Redesigning a minibinder for a Microbacterium FCD domain protein

The target is an FCD domain protein from Microbacterium: MEHGLVEVHRNGATRVAPLDFDQIRDAIALFGDSWIGSVRHAMPQIREDDVAYLVELTDDMSAAGQARDVLAYGVALRAIAIGFARLEGNALRESVIELLGPQIRRFTQRSGGAFDWTASERSTREIREAIVRRDAVQTRAALVILFDDVLPGVVDRTAARGR

The starting design is a 90-residue minibinder: DDDEDEKKLKKAEELAKSDDIDDLEKAIDLLFYLASSGFADDDDKKSELRPLFRAIVKKFFKFADDGGNDEDIEKEMAKKVIKILKILYN

The predicted pose of the binder on its target:
């Protein structure tokens, strides 16, 4: 029988690499930390034109949520984070956020059915309101909920579905 | 060799808890070595480096925010942080 052993592995031509959910979780956590860290320094420098721009991006994020468009949601999320890093003027923090972009894209491409849109839209509304008020404390608190609770929940549900 | 790499990992974890910027620089150097070595060829071992990296980055930005006095040291540390990030996430 050992002479007749059959390779049970499919060849790479039909394989899709398994998602690395630990890497995705770690990337989301680092992305969130970086954005939260930028808020303290960005808000004292924020001008009315900056508020208008960031509010527009949160409106894009809300529209994506209403359309249940995870990819558009991820684009808006990243754009707002970049906006805060640029307002801060911290080139290293901006680079960290930008270089995590591929991981954020993999997350959104693989997590479509796992989103809690009610919780996500609540977070978007809270972020928007905090930006309008130029409130660094409220902005960071909303981001903590988003990155410590809402998005990790999406990853966990995605992992449970995809195995 | 594997024992030495595990000792380096434990030392980097200890150094990352310190409030001394020189200890953070040592932690970054150890992490860069581990990320660039055969240690990180093992997916499970590489995955252990990411939470450590997150803690190091958080501490680095805290030092930068608090107004560290050694700008040349911070610049060199930032370059290594970006290199480690590319290794661990690309």
């Amino acid at each position: 029988m050992e002479h007749g052993l059959v390779e049970v592995h499919r060849n790479g031509a039909t394989r899709v690499a398994p998602l690395d959910f630990d890497q995705i979780r770690d990337a989301i956590a680092l992305f969130g930390d970086s954005w939260i860290g930028s808020v303290r320094h960005a808000m004292p420098q924020i001008r009315e034109d900056d508020v208008a721009y960031l509010v527009e991006l949160t409106d894009d994020m809300s529209a994506a949520g209403q359309a249940r468009d995870v990819l558009a949601y991820g684009v808006a999320l990243r754009a707002i984070a970049i906006g805060f890093a640029r307002l801060e003027g911290n080139a290293l923090r901006e680079s960290v956020i930008e270089l995590l972009g591929p991981q954020i894209r993999r997350f959104t491409q693989r997590s479509g059915g796992a989103f809690d849109w009610t919780a996500s839209e609540r977070s978007t509304r809270e972020i928007r309101e905090a930006i309008v008020r130029r409130d660094a404390v409220q902005t960071r608190a909303a981001l903590v909920i988003l990155f410590d609770d809402v998005l990790p929940g999406v990853v966990d549900r995605t992992a449970a579905r995809g195995r | 060799d594997d024992d030495e790499d595990e000792k380096k990992l434990k030392k980097a974890e200890e150094l990352a808890k310190s409030d001394d910027i020189d200890d953070l620089e040592k932690a970054i150097d150890l992490l860069f070595y581990l990320a660039s070595s055969g240690f990180a060829d093992d997916d499970d071992k590489k995955s252990e480096l990411r939470p450590l990296f997150r803690a190091i980055v958080k501490k680095f930005f805290k030092f930068a925010d608090d107004g560290g006095n050694d700008e040349d040291i911070e610049k060199e540390m930032a370059k290594k942080v970006i290199k480690i990030l590319k290794i661990l996430y690309n």

All structures and effects on binding described here are computed estimates, and none has been tested in the lab.

The first mutant makes four replacements in the binder: K58L, F60M, K86E and Y89Q. K58, F60 and K86 rest against the target's D33, L92 and L99 respectively, while Y89 nestles among its Q23, D26, A27, L100 and Q103. Is this mutant worth synthesizing if the goal is tighter predicted binding? No, it is predicted to bind far worse than the start, with no reliable placement on the target. Losing the broadly connected ring at 89 is a plausible cause, though the four changes cannot be separated.

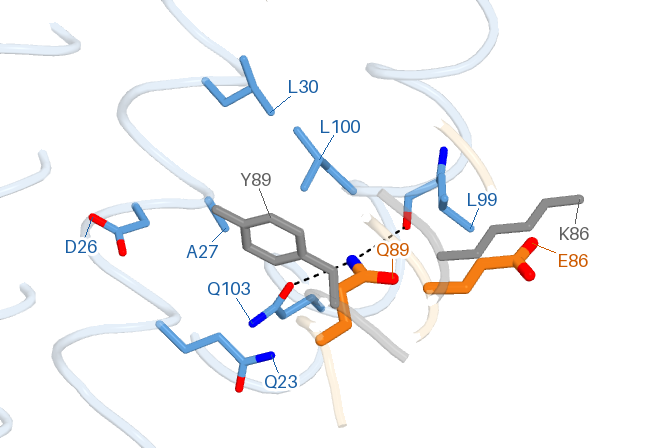
Y89Q and K86E near target Q23, D26, L99, L100 and Q103, with old side chains gray, new ones orange and target residues blue. Throughout, dashed lines are the polar contacts of just the one model drawn; some don't hold up in repeat predictions, and the text doesn't count them.

Suppose the budget only covers improvements. Does R50K with F61N qualify? The binder's R50 forms a salt bridge with target D20 and lies along Q23 and D26, and its F61 leans on target L92 and R93. The pair doesn't qualify: predicted binding drops sharply, and no convincing complex emerges. Lysine keeps arginine's charge but offers fewer hydrogen bonds, and asparagine gives up an aromatic surface. Either could matter.

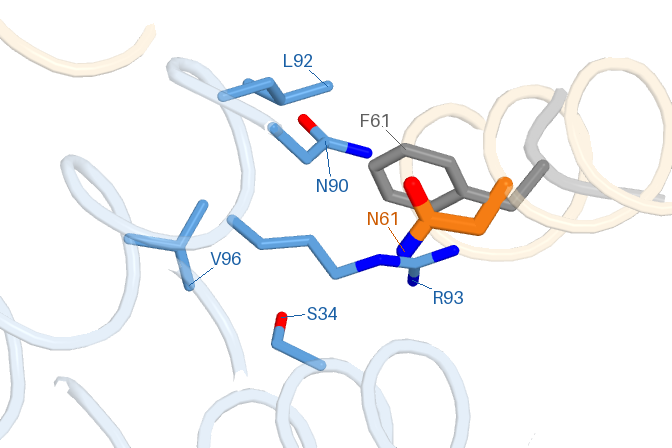
F61N beside target N90, L92 and R93.

P51, in the binder's third helix, only grazes target D26. Is P51K expected to be worse at binding than the starting design? No, it is predicted to be better, and it becomes the current lead. The lysine forms a salt bridge with D26, and the binder's R50 gains its own bridge to D26 plus a hydrogen bond to target Q23. Complementary charge probably explains the gain, and removing a proline may also steady the helix.

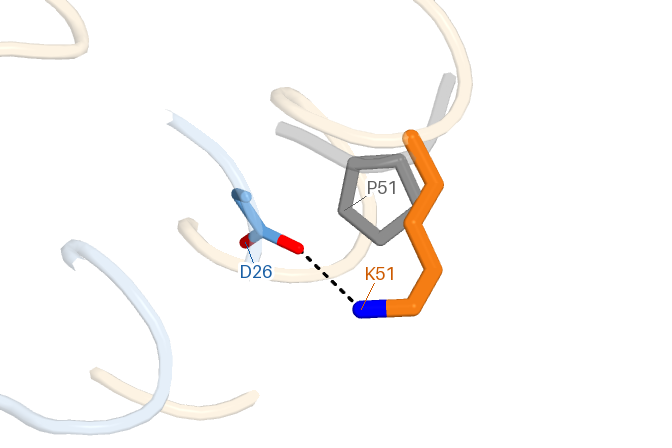
P51K next to target D26.

Do F61Y, I82V, L85Q and Y89V together reduce modeled affinity? The binder's F61 touches target N90, L92 and R93, I82 and L85 between them cover L92, V96 and L99, and Y89 spans the patch from Q23 to Q103. Yes, predicted affinity falls steeply, and the binding position becomes uncertain. Two side chains shrink to valine and a leucine turns polar, which probably leaves the target's hydrophobic surface poorly covered.

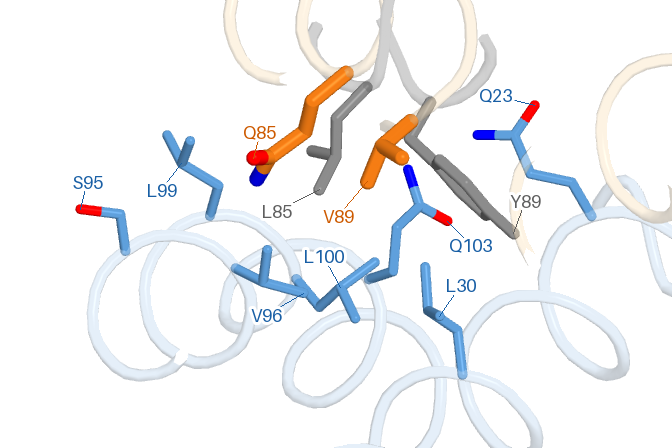
Y89V and L85Q laid onto the earlier design's pose, near target Q23, L30, V96, L99, L100 and Q103.

The binder's R54 sits against target A29 and makes a salt bridge with D33. Would R54Y be worth making? No, it is expected to bind much worse. The tyrosine touches target L30 and D33 but has no positive charge to offer, and the binder's V57 slips off L30. The lost salt bridge is the likeliest explanation, and a few contacts gained elsewhere do not make up for it.

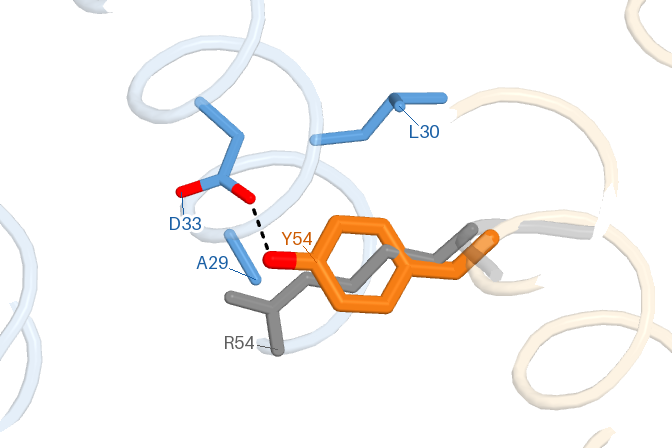
R54Y with target A29, L30 and D33.

Next come S47G, A78S and L85D. The binder's S47 brushes target D22 and D26, A78 meets L92, and L85 lies on V96 and L99. Does this set earn a place in the budget? It doesn't; computed binding is far weaker, with no dependable bound arrangement. Aspartate at 85 is the main suspect, since burying a charge against valine and leucine is costly, though glycine could also loosen the third helix.

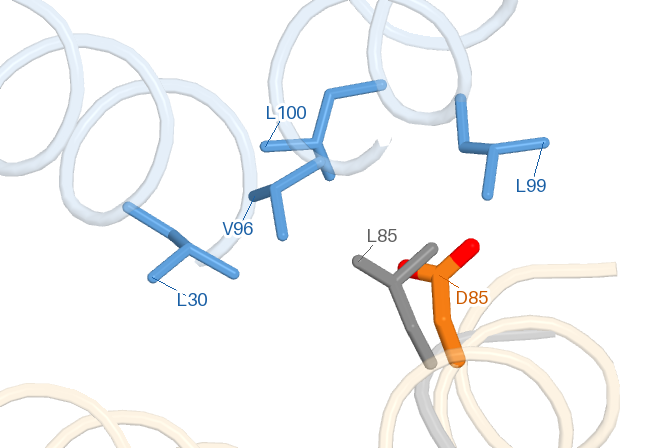
L85D laid onto the earlier design's pose, facing target L30, V96, L99 and L100.

Is a mutant with I82K and Y89F worse than the current lead? The binder's I82 contacts target L92 and L99, while Y89, besides its broad packing, hydrogen bonds to the backbone of D26 and, through its own backbone, to Q103. No, the prediction is better, and both replacements are kept. F89 loses those hydrogen bonds but still sits among target Q23, D26, A27, L100 and Q103, suggesting that the ring matters more than the hydroxyl. K82 lies along target S95 and L99, where its long carbon chain can supply packing. Which change drives the gain is unresolved.

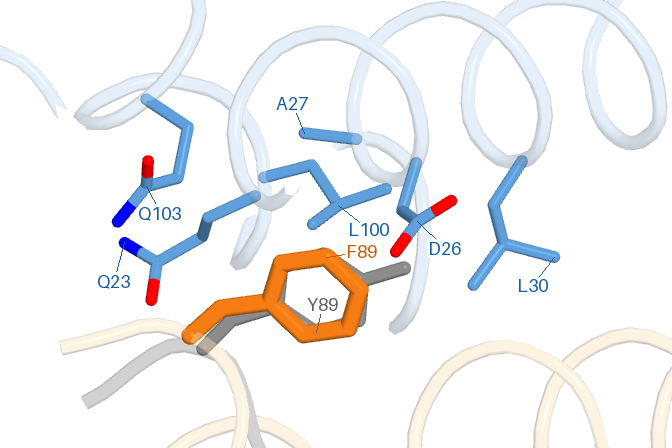
Y89F among target Q23, D26, A27, L30, L100 and Q103.

Of the binder's S36, D41 and F53, only F53 steadily touches the target, at L30. Is combining S36K, D41K and F53L expected to reduce affinity? No, modeled affinity rises, and this mutant takes over as the current lead. The contacts do not explain why: neither lysine engages the target, and L53 only skims L30. Added positive charge might suit the target's acidic patches from a distance, but that is a guess.

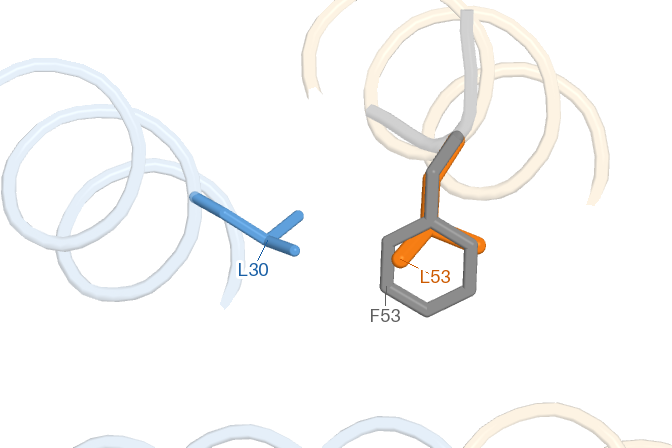
F53L beside target L30.

R54 of the binder now lies on target A29 and L30, still paired with D33. Is R54D a good candidate for synthesis? No, it is predicted to bind far more weakly. The aspartate touches L30 but puts a negative charge close to D33, and a new bridge from binder K58 to D33 fails to rescue it. Together with R54Y, this isolated change suggests that position 54 needs its positive charge.

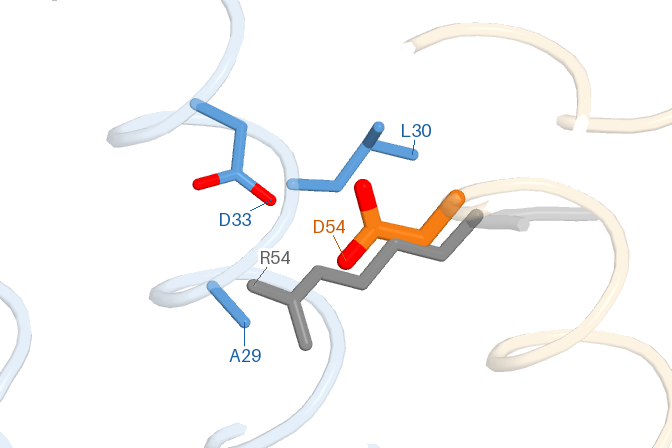
R54D with target A29, L30 and D33.

On a budget reserved for mutants expected to bind more tightly, do F61Q and L85W qualify? The binder's F61 currently reaches target D33, S34, L92 and R93, and L85 fits against V96, L99 and L100. They don't; predicted binding goes down a long way. Q61 hydrogen bonds to R93 but gives up the other partners, and W85 trades V96 for L30. The binder's A78 and K82 also lose contacts, so the bulky tryptophan may be pushing the fourth helix out of place, although Q61 could share the blame.

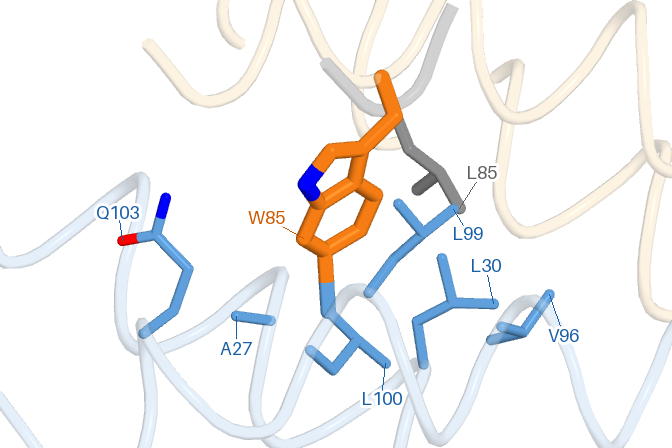
L85W near target L30, V96, L99 and L100.

Another mutant combines R50K, K51R, A64Y and V81M. The binder's R50 and K51 both bridge to target D26, A64 lightly touches H41, N90 and R93, and V81 rests on L92. Is it expected to bind worse than the current lead? Yes, much worse by prediction. K50 hydrogen bonds to target Q23 and R51 has no lasting partner, while Y64 adds little and M81 stays on L92. Both bridges to D26 are gone despite the conserved charges, which suggests that reach and geometry count here.

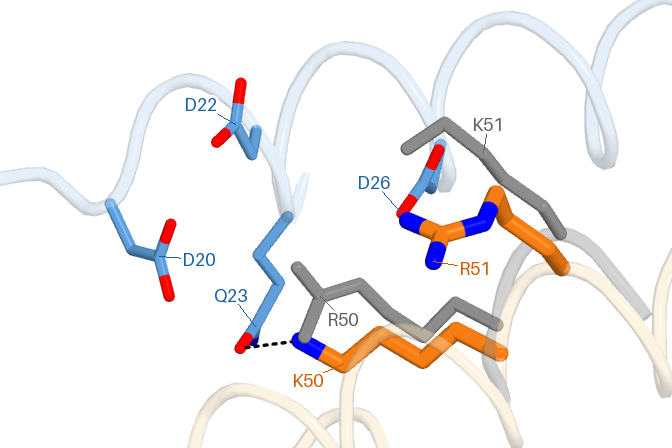
R50K and K51R near target D20, D22, Q23 and D26.

Are L49M, F61N, F63L and L85I predicted to lower affinity? The binder's L49 and F63 have no steady target partners, F61 lies across target D33, S34, L92 and R93, and L85 covers V96, L99 and L100. No, computed affinity increases, and all four join the current lead. I85 keeps the same hydrophobic partners, N61 hydrogen bonds to target N90 and touches R93, and M49 and L63 stay off the interface. The binder's V57 and M77 pick up target L92, perhaps compensating for the lost ring. No single change can be credited, but F61N, which fared badly alongside R50K, is tolerated in this setting.

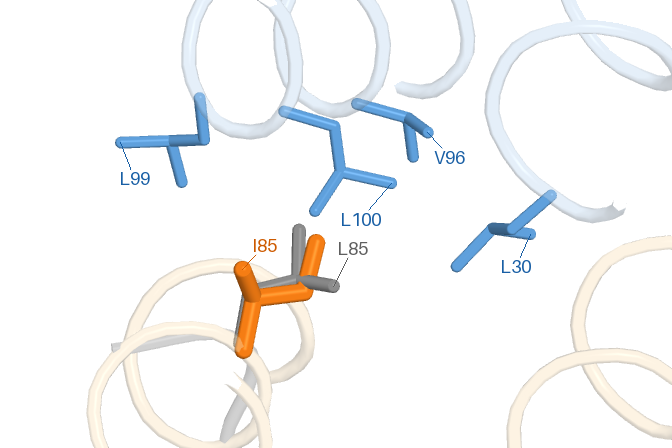
L85I against target L30, V96, L99 and L100.

The binder's K51 pairs with target D26, and F89 touches Q23, D26, A27, L30, L100 and Q103. Is K51Q with F89S worth synthesizing? No, binding is expected to be far poorer, and the model finds no trustworthy fit. Glutamine cannot form the salt bridge and serine fills little of the ring's space, so two anchors are probably weakened at once.

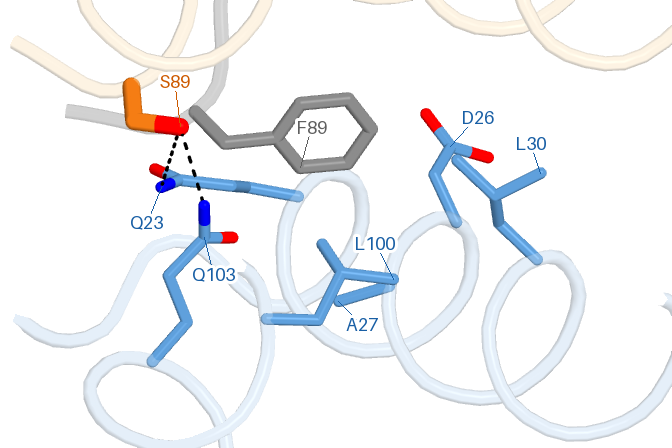
F89S among target Q23, D26, A27, L30, L100 and Q103.

Should money set aside for improvements go to K58P, K75I and M77E? The binder's K58 and K75 just brush target D33 and A91 respectively, and M77 packs against L92. No, computed binding declines sharply. P58 touches D33 and I75 stays marginal, but E77 leaves L92, and the binder's R54 switches its salt bridge from D33 to D26. Proline may distort the third helix, and glutamate is a poor substitute for methionine beside a leucine.

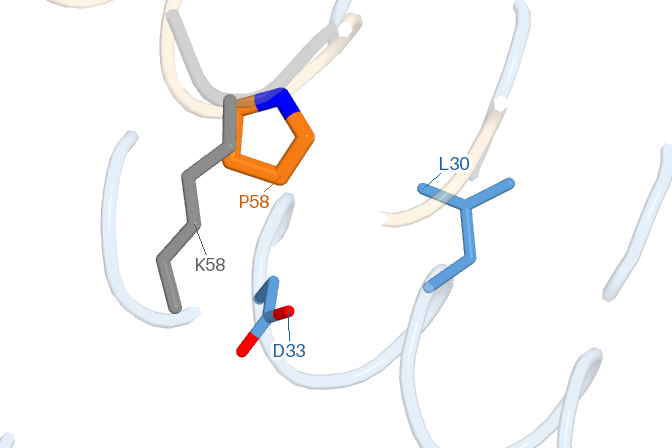
K58P near target L30 and D33.

Is the combination of R50V, F60Y, N61E and L88Y worse than the current lead? On the target, the binder's R50 holds Q23 and D26, F60 meets L92, N61 bonds to N90, and L88 grazes Q23. Yes, it is predicted to be far worse, with no well-defined complex. Valine cannot keep the bridge to D26, and glutamate adds negative charge in the region of target E88, but neither explanation is tested alone.

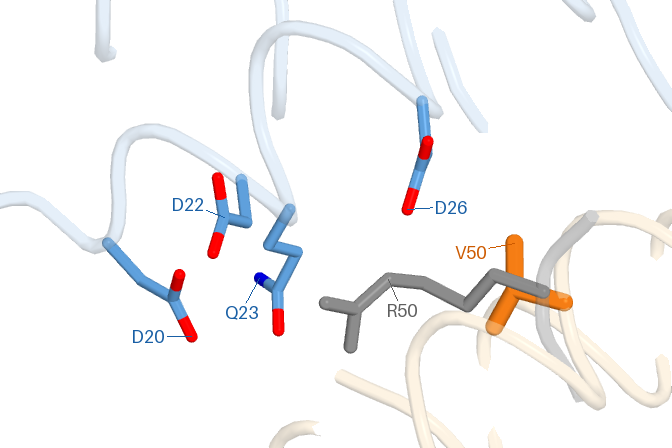
R50V laid onto the earlier design's pose, near target D20, D22, Q23 and D26.

The binder's S47, K75 and L88 make only glancing contacts, whereas F89 is surrounded by target residues and bonds to Q103 through its backbone. Do S47R, K75M, L88P and F89Y reduce predicted affinity? Yes, modeled affinity drops greatly, and the binder's placement is unreliable. Tyrosine served at 89 in earlier leads, so suspicion falls more on the other changes, especially proline, which could disrupt the end of the fourth helix and misplace the ring.

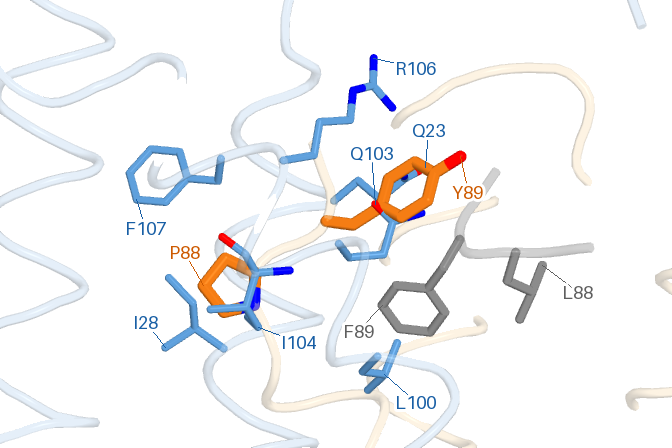
F89Y and L88P laid onto the earlier design's pose, near target Q23, L100, Q103 and R106.

Would a mutant carrying K51N, N61R and E74K be worth ordering? The binder's K51 bridges to target D26, N61 and E74 both hydrogen bond to target N90, and E74 also bonds to the backbone of A91. No, its predicted binding is much weaker. N51 hardly reaches D26, R61 turns to target H41, and K74 has no steady contact. Losing polar links at both ends of the interface is the likely reason.

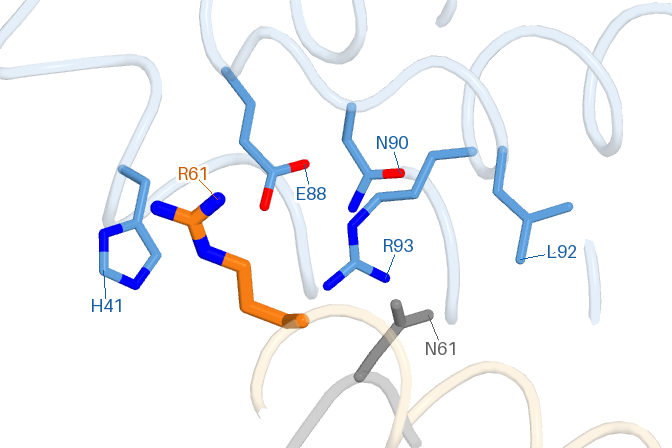
N61R near target H41, E88, N90, L92 and R93.

Do N61T, N69H, V81L and N90H make the cut as an improvement? The binder's N61 bonds to target N90, N69 brushes that same residue, and V81 sits on L92, while the binder's own N90 skims target H3, Q23, Q103 and R106. They don't; predicted binding goes down. T61 touches target L92 and R93, L81 keeps L92, and the histidines contribute little. The hydrogen bonds from binder positions 61 and 74 to target N90 disappear, and a new one from binder D65 apparently does not compensate.

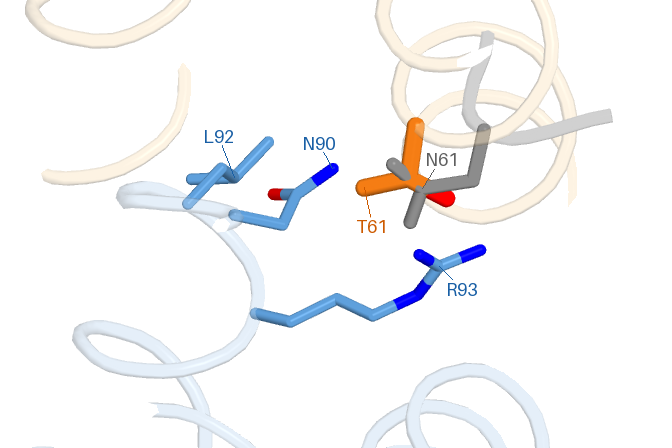
N61T beside target N90, L92 and R93.

The best design overall carries S36K, D41K, L49M, P51K, F53L, F61N, F63L, I82K, L85I and Y89F. It is predicted to bind far better than the start, with a confidently modeled interface: DDDEDEKKLKKAEELAKSDDIDDLEKAIDLLFYLAKSGFAKDDDKKSEMRKLLRAIVKKFNKLADDGGNDEDIEKEMAKKVKKIIKILFN

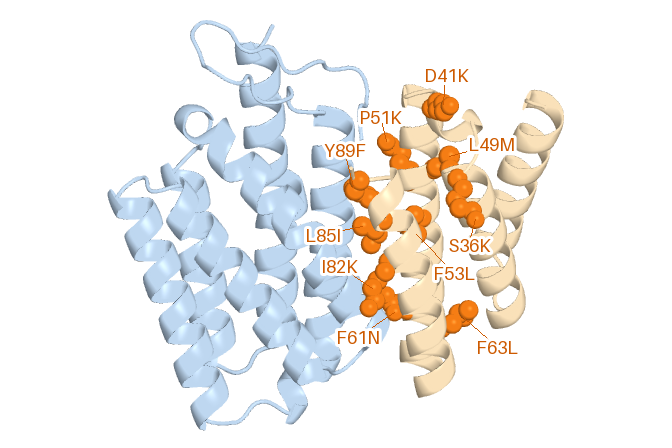
The whole final complex, with the target pale blue, the binder pale orange and side chains that differ from the start as orange spheres.

The predictions favor a binder that meets this target's aspartates with positive charge: R50 and K51 for target D26, and R54 for target D33. The evidence is cleanest at 51 and 54, where single replacements isolate the effect.

They also favor close hydrophobic packing. The binder's V57, F60, M77, A78 and V81 surround target L92, and L53 and V57 cover L30. Position 85 suits leucine or isoleucine against target V96, L99 and L100, with lysine accepted nearby at 82. Position 89 suits an aromatic ring, phenylalanine in the best design, between target Q23, A27, L100 and Q103. At the polar edge, the binder's N61 and E74 bond to target N90, and D65 to target H41 and R93.

The models argue against tyrosine or aspartate at 54. More tentatively, because these changes came in groups, they argue against removing or shuffling the basic residues at 50 and 51, polar or oversized side chains at 85, nonaromatic ones at 89, and prolines in the contacting helices.